Biochemist: The target is a bacterial DUF5615 domain-containing protein, and the binder is an 89-residue minibinder.

Target sequence: MRFKLDENVPVTFGRLLADAGHDVATVVDEGLVGAADEVIAEACVDEQRALVTQDLDFADIRAYPPAEYAGLVVLRPRTSARDAVLAIAPTLMQRLESASRAGQLWIVESERLRIRE

Starting design: SNEEKKEHARKVIEMAEKAKTVDDLKEIRDFLIESGLAKALAYVFAYLLLVIYLLAEGSDPDVVKEAFEKAKKATLESTQAFIDKLEAQ

Folding the sequences together gives this model.
Amino acid sequence: MRFKLDENVPVTFGRLLADAGHDVATVVDEGLVGAADEVIAEACVDEQRALVTQDLDFADIRAYPPAEYAGLVVLRPRTSARDAVLAIAPTLMQRLESASRAGQLWIVESERLRIRE
Amino acid sequence: SNEEKKEHARKVIEMAEKAKTVDDLKEIRDFLIESGLAKALAYVFAYLLLVIYLLAEGSDPDVVKEAFEKAKKATLESTQAFIDKLEAQ
């Protein structure tokens, strides 16, 4: 699957996805650090990449209608600690093998996935 | 090939039961790739990668130890559930 990682997602999260066979791009690699959320969202549409972010603004389905995106993945770790963010990766990677992401908002916690359309 | 998948999955369980170090987890990771089970056991595969990367990045030893024990538990439980699912077919 094709992803774009927002700058607030640890680089190691991207390495886990890449090692599992996913195509990963980052906001950092594309020179979009500090860009407005709308610019990042537009880049995801243009490149047909699902966005991975910790920013809850992307969970507002009125501002970012899920139908317009290849996928919106909002990570919700138990704490802001880096290891807590990384601990979400197994849940995400498990669910990627069993579900479609196109046109959906995924809210992913350590042991839980919530899907909105 | 379901019998082949079950045979490989039982090997994963055996390896996980004996695992004591992160190097042992690397062997399980490699076996999942070699046997073609990495996607079917994506949760296990991802957890093994998590522990390997936490150690390689110099994370707190207590964090690595906790992740190791959780990865071992996840491997045993999820791989058994996979076998059970195949046997119900």
């Amino acid at each position: 699957m094709r992803f774009k990682l927002d700058e607030n997602v640890p680089v190691t999260f991207g390495r886990l996805l890449a090692d599992a066979g996913h195509d990963v791009a980052t906001v950092v690699d594309e020179g979009l650090v500090g860009a407005a959320d709308e610019v990042i969202a537009e880049a995801c549409v243009d490149e047909q990449r699902a966005l991975v972010t910790q920013d809850l603004d992307f969970a507002d389905i009125r501002a970012y209608p899920p139908a317009e995106y290849a996928g919106l993945v909002v990570l919700r770790p138990r704490t802001s600690a880096r290891d807590a963010v990384l601990a979400i990766a197994p849940t995400l990677m498990q669910r990627l093998e069993s579900a479609s992401r196109a046109g959906q908002l995924w809210i992913v916690e350590s042991e839980r996935l919530r899907i909105r359309e | 090939s379901n019998e082949e998948k079950k045979e490989h999955a039982r090997k994963v369980i055996e390896m996980a039961e004996k695992a004591k170090t992160v190097d042992d987890l690397k062997e399980i990771r490699d076996f999942l790739i070699e046997s073609g089970l990495a996607k079917a056991l994506a949760y296990v595969f991802a957890y093994l990668l998590l522990v390997i990367y936490l150690l390689a990045e110099g994370s707190d030893p207590d964090v690595v130890k906790e992740a190791f024990e959780k990865a071992k538990k996840a491997t045993l439980e999820s791989t058994q559930a996979f076998i059970d699912k195949l046997e119900a077919q």

How does the binder sit?

Structural biologist: Mostly on its third helix. The binder's Tyr43, Ala46, Tyr47 and Leu50 gather around target Pro90, while its Phe45, Leu49 and Tyr53 lie along the target helix bearing Leu16, Asp19 and Ala20. Binder Glu57 meets target Thr12, Arg15 and Arg82. The structures and outcomes here are all computed rather than measured, so read every effect on binding as a prediction.

Biochemist: Does mutating the binder's Glu57 to Asp help or hurt?

Structural biologist: Neither, by prediction. The shorter acid keeps the hydrogen bond to target Thr12 and the salt bridges to Arg15 and Arg82, with its packing shifting from Thr12 to Arg82. The starting design remains the parent, meaning the best design so far, on which each step builds.

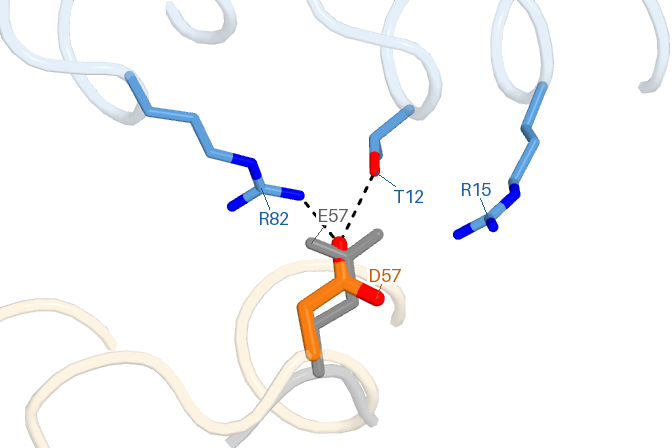
Glu57 to Asp beside target Thr12, Arg15 and Arg82, with the old side chain gray, the new one orange and target residues blue. The close-ups each come from a single predicted structure, whose polar contacts are dashed; the discussion ignores those that don't recur across predictions.

Biochemist: Tell me whether Glu57 to Asn affects binding.

Structural biologist: It seems to: predicted binding weakens sharply, and no reliable bound arrangement emerges. Asn is about the size of Asp but neutral, which suggests that the negative charge facing the target's arginines is what matters.

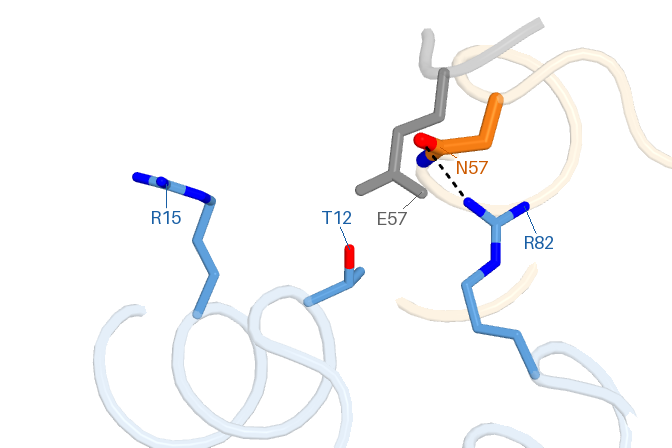
Glu57 to Asn, with target Thr12, Arg15 and Arg82.

Biochemist: True or false: the Tyr53 to Trp variant would outperform the parent.

Structural biologist: True, it is predicted to. Like Tyr, Trp lies against target Thr12, Arg15 and Leu16 and hydrogen bonds to Asp19. It gives up packing against Asp19, as binder Leu49 does against target Leu16 and binder Glu57 against target Thr12. The broader indole ring may cover this patch better while still offering a hydrogen bond donor. This variant becomes the parent.

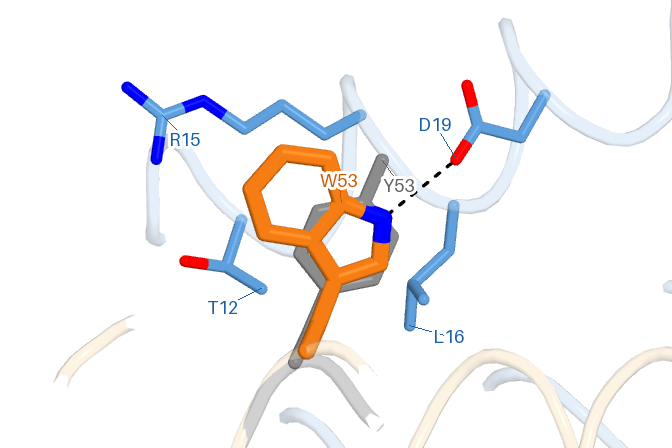
Tyr53 to Trp, with target Thr12, Arg15, Leu16 and Asp19.

Biochemist: Sort Phe45 to Tyr into one of three bins: stronger binder, weaker binder, or no change.

Structural biologist: Weaker binder, by a large predicted margin. Phe rests on target Ala20, whereas Tyr loses that contact and only grazes Asp19. Binder Glu57 regains its packing against target Thr12, but that doesn't compensate. The added hydroxyl may be hard to accommodate at a small nonpolar contact.

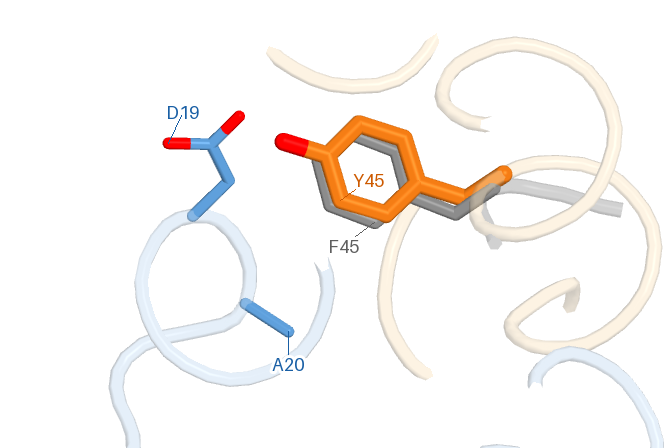
Phe45 to Tyr, with target Asp19 and Ala20.

Biochemist: Does Ala46 to Asp make this a better binder?

Structural biologist: No, it is predicted to be a far worse one, with no convincing placement on the target. The Ala methyl nestles against target Pro90 and Met93. Asp would probably bury a charge among these nonpolar side chains, shedding water without gaining a partner.

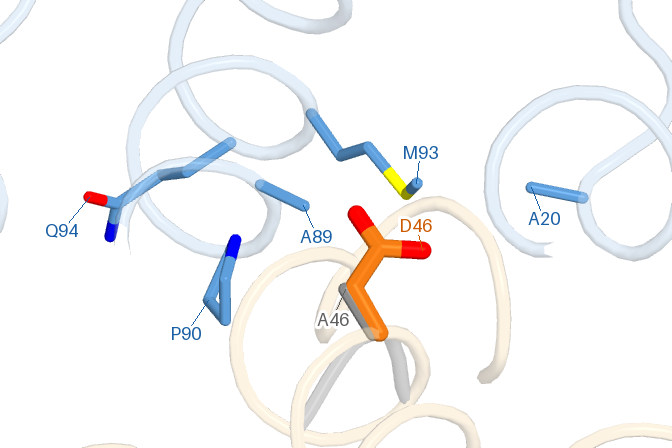
Ala46 to Asp, laid onto the parent's pose, with target Ala20, Ala89, Pro90, Met93 and Gln94.

Biochemist: I only have budget for variants expected to improve binding. Does Trp53 to Lys qualify?

Structural biologist: It doesn't; predicted binding goes down. Lys forms a salt bridge with target Asp19 and still touches Leu16, but loses Thr12 and Arg15. Binder Phe45 also comes off target Ala20. A charge pair apparently can't replace the ring's broad coverage.

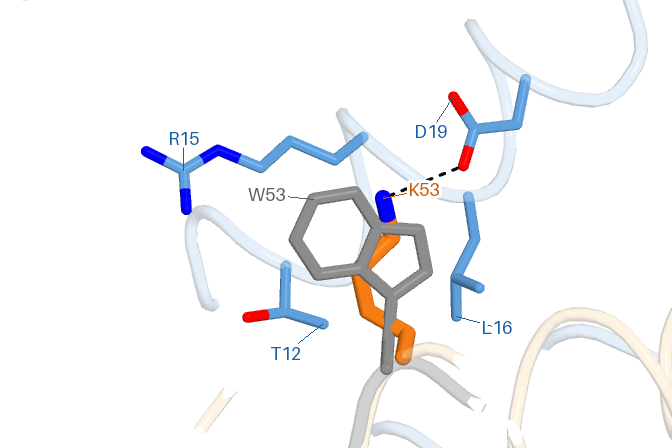
Trp53 to Lys, with target Thr12, Arg15, Leu16 and Asp19.

Biochemist: Does Leu50 to Phe help or hurt?

Structural biologist: It hurts badly in the prediction. In this parent, Leu50 spans target Leu16 and Leu86, while Phe meets Leu86 and Ala87. Binder Leu54 gains contact with target Asp83, and binder Tyr43 loses target Thr91. The larger, rigid ring may be shifting how the helix sits.

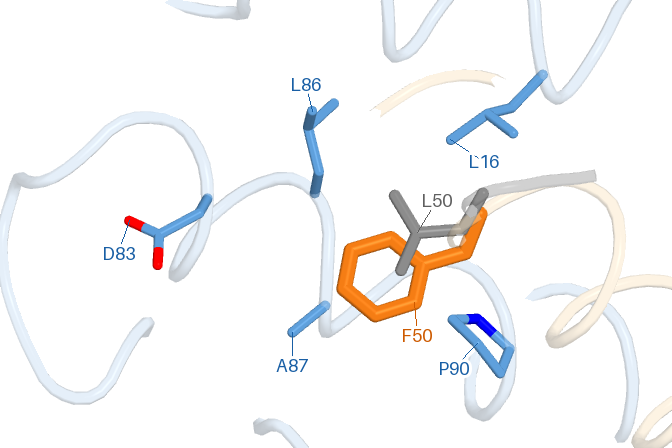
Leu50 to Phe, with target Leu16, Asp83, Leu86, Ala87 and Pro90.

Biochemist: Tell me whether Ala42 to Phe affects binding.

Structural biologist: It seems to: computed binding falls steeply. The parent's Ala42 only brushes target Met93, Gln94 and Glu97, and with Phe the complex can't be modelled with confidence. Light contact need not mean there is room for a ring, so crowding is a plausible cause.

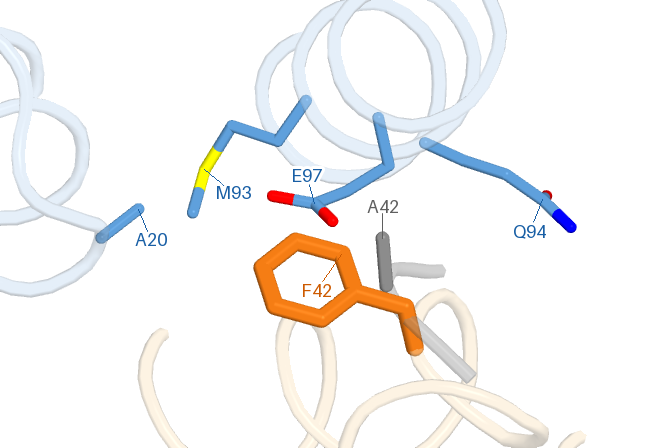
Ala42 to Phe, with target Ala20, Met93, Gln94 and Glu97.

Biochemist: True or false: Lys39 to Tyr would outperform the parent.

Structural biologist: False, it is expected to fall far short. Lys39, in a binder loop, leans on target Glu97, and the variant has no dependable docking position. A flexible, positive side chain may suit that acidic neighbor better than a ring does, although no salt bridge is modelled there.

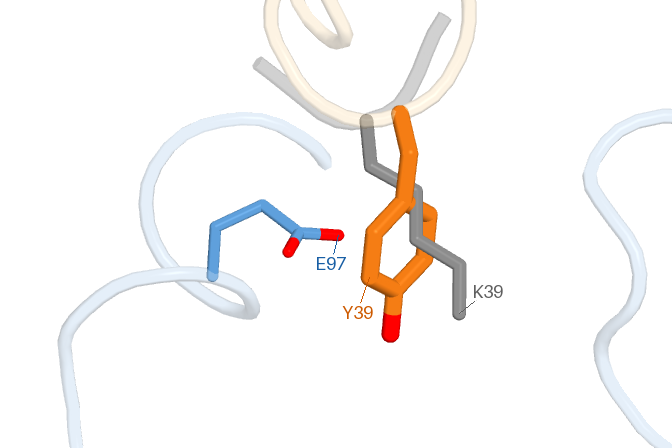
Lys39 to Tyr, with target Glu97.

Biochemist: Which bin takes Glu57 to Arg: stronger, weaker, or no change?

Structural biologist: Weaker, and predicted to be greatly so. In this parent, Glu57 hydrogen bonds to target Thr12 and pairs with Arg82. With Arg, the binder's placement becomes uncertain, probably because a positive charge now faces the target's Arg15 and Arg82.

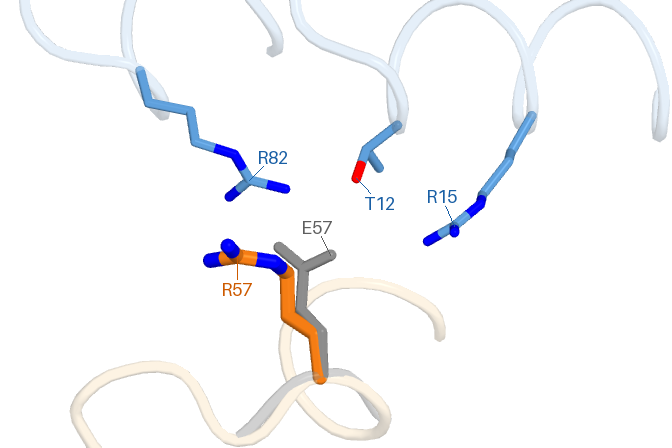
Glu57 to Arg, laid onto the parent's pose, with target Thr12, Arg15 and Arg82.

Biochemist: Does Tyr47 to Trp make this a better binder?

Structural biologist: Yes, the prediction says it does. Either ring rests on target Pro90, but with Trp, binder Glu57 recovers its packing against target Thr12 and its salt bridge to Arg15. Aromatic faces suit proline rings, and the larger one may seat the helix better. The parent now carries both Trp47 and Trp53.

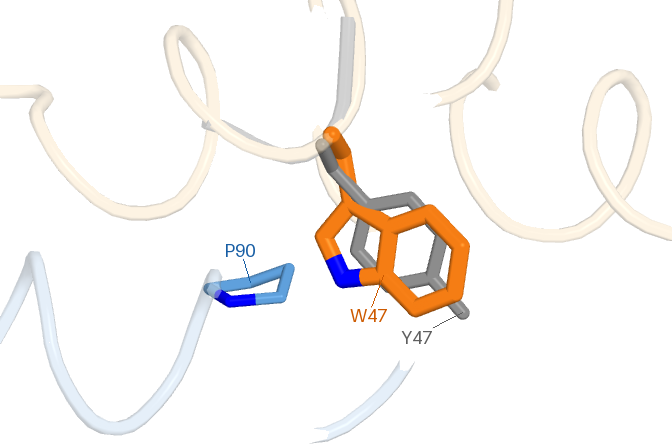
Tyr47 to Trp, with target Pro90.

Biochemist: My budget covers only predicted improvements. Does Glu57 to Leu qualify?

Structural biologist: It doesn't; modelled binding drops a long way, and no trustworthy complex emerges. The Leu side chain can make neither the hydrogen bond to target Thr12 nor the salt bridges to Arg15 and Arg82. Nonpolar bulk seems no substitute for them.

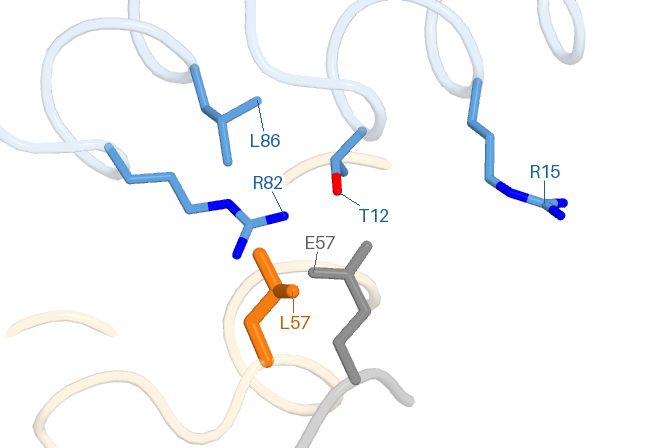
Glu57 to Leu, with target Thr12, Arg15, Arg82 and Leu86.

Biochemist: Does Ala46 to Val help or hurt?

Structural biologist: It is predicted to hurt a great deal. Val keeps target Pro90 and Met93 and adds Ala89, but binder Phe45 loses target Ala20. The branched side chain may wedge the surfaces apart, gaining a contact at its neighbor's expense. Val is also less comfortable in a helix than Ala.

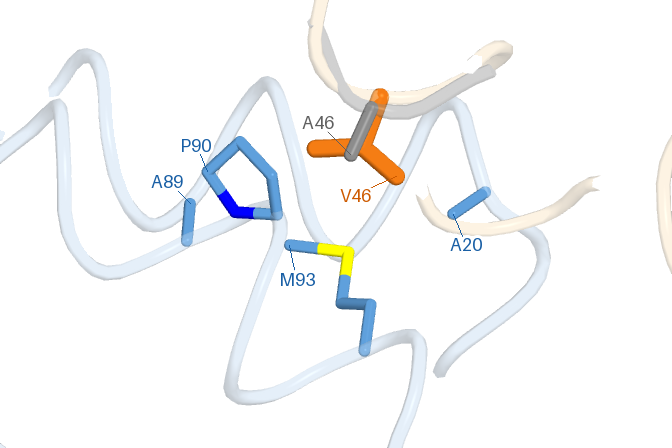
Ala46 to Val, with target Ala20, Ala89, Pro90 and Met93.

Biochemist: Tell me whether Trp53 to Tyr, restoring the starting residue, affects binding.

Structural biologist: It seems to: predicted binding weakens. Tyr keeps target Thr12, Arg15 and Leu16 and the hydrogen bond to Asp19, and adds packing against Asp19. Target Leu16 trades binder Leu50 for Leu49, and binder Glu57 loses its salt bridge to target Arg15. So Trp53 is favored with or without Trp47.

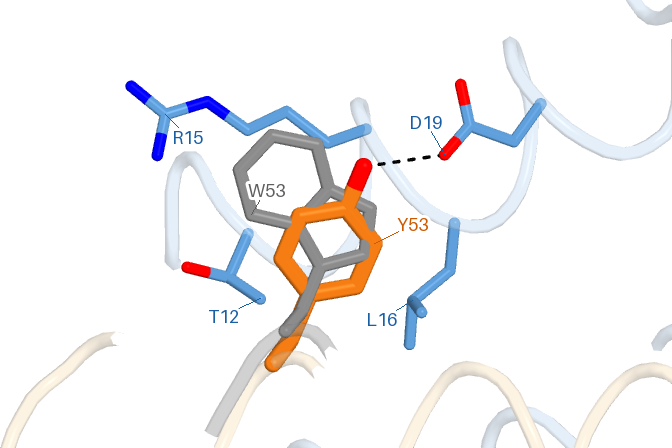
Trp53 to Tyr, with target Thr12, Arg15, Leu16 and Asp19.

Biochemist: True or false: Trp53 to Asp would outperform the parent.

Structural biologist: False, it is predicted to do far worse. Asp still touches target Arg15 and Leu16, but loses Thr12, and the hydrogen bond to Asp19 gives way to a close approach of negative charges. Repulsion on top of the missing ring could explain why it fares so poorly.

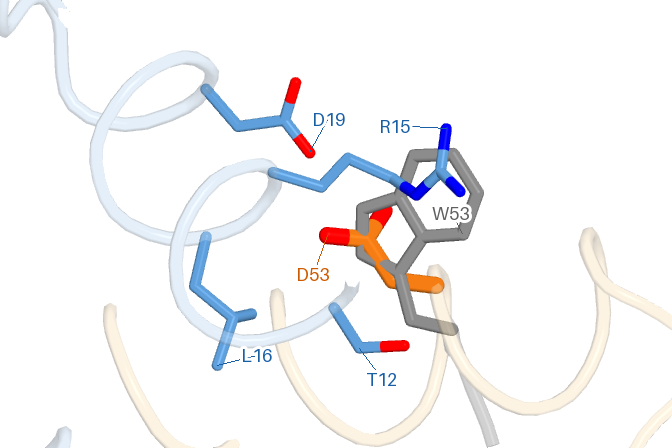
Trp53 to Asp, with target Thr12, Arg15, Leu16 and Asp19.

Biochemist: Sort Ala46 to Leu: stronger binder, weaker binder, or no change.

Structural biologist: A much weaker binder, by prediction. Ala fits against target Pro90 and Met93, whereas Leu leaves the binding geometry unresolved. With Asp, Val and Leu all faring badly, the simplest inference is a lack of space, whatever the polarity.

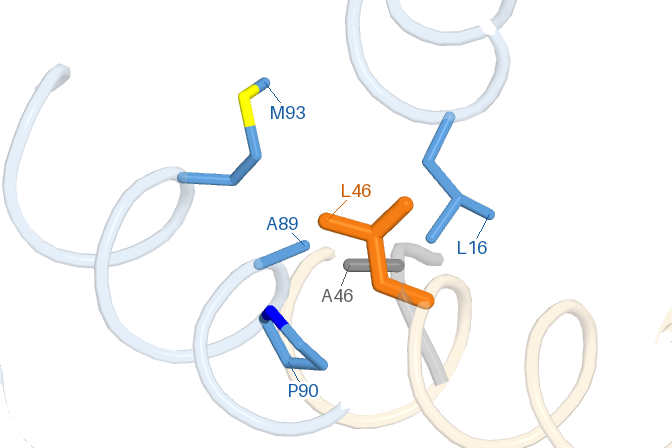
Ala46 to Leu, with target Leu16, Ala89, Pro90 and Met93.

Biochemist: Does Leu54 to Arg make this a better binder?

Structural biologist: No, it is expected to be a worse one. Leu only skims target Arg82 and Leu86. Arg lies against Leu86 and gains a salt bridge to target Asp83, but also approaches the positive Arg82. Meanwhile binder Glu57 loses its packing against target Thr12 and its salt bridge to Arg15. Those costs seem to outweigh the new pair.

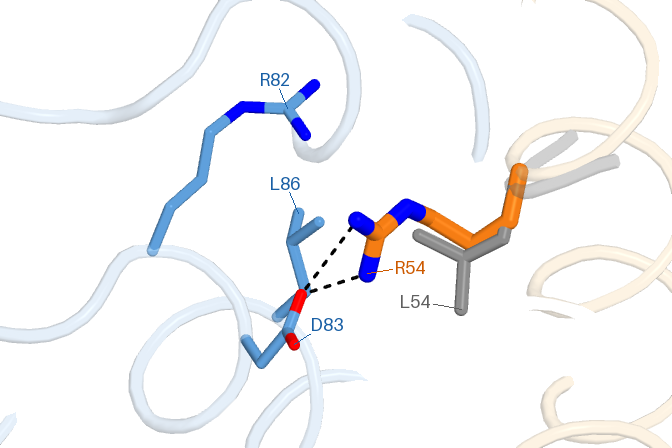
Leu54 to Arg, with target Arg82, Asp83 and Leu86.

Biochemist: Which design comes out best overall?

Structural biologist: The one carrying Tyr47 to Trp and Tyr53 to Trp. It is predicted to bind far better than the starting design, and its interface is modelled with confidence.

Final design: SNEEKKEHARKVIEMAEKAKTVDDLKEIRDFLIESGLAKALAYVFAWLLLVIWLLAEGSDPDVVKEAFEKAKKATLESTQAFIDKLEAQ

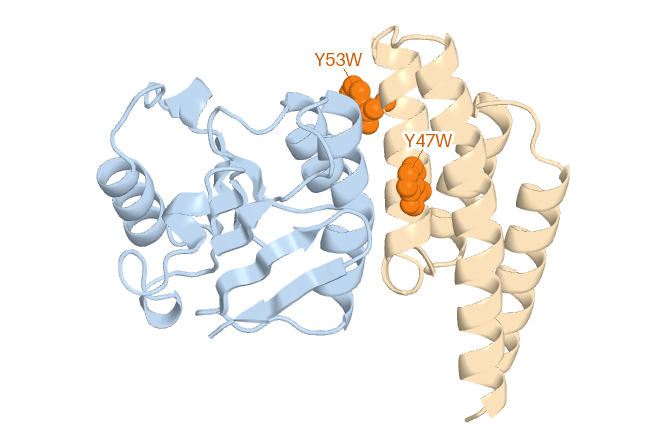
The whole final complex, with the target pale blue, the binder pale orange and the side chains that differ from the start as orange spheres.

Biochemist: So what does this target want from a binder?

Structural biologist: The predictions favor a closely fitting helix with a mostly nonpolar face and an acid toward one end. Trp is preferred at binder position 47, against target Pro90, and at binder position 53, where it covers target Thr12, Arg15 and Leu16 and hydrogen bonds to Asp19. Binder position 57 calls for a negative charge facing target Arg15 and Arg82, with Glu and Asp about equal in the starting design.

Elsewhere on the binder, they favor keeping Ala small at 42 and 46, Phe45 against target Ala20, Leu50 between target Leu16 and Leu86, and Lys39 beside target Glu97. Binder Tyr43 and Leu49 also line the interface, but no step tests them.

They disfavor extra bulk at binder positions 42, 46 and 50, Tyr at 39 or 45, trading the ring at 53 for a charge, and removing the acid at 57. A new salt bridge is not enough by itself: binder Lys53 and Arg54 each make one, yet each loses other contacts and lowers predicted binding.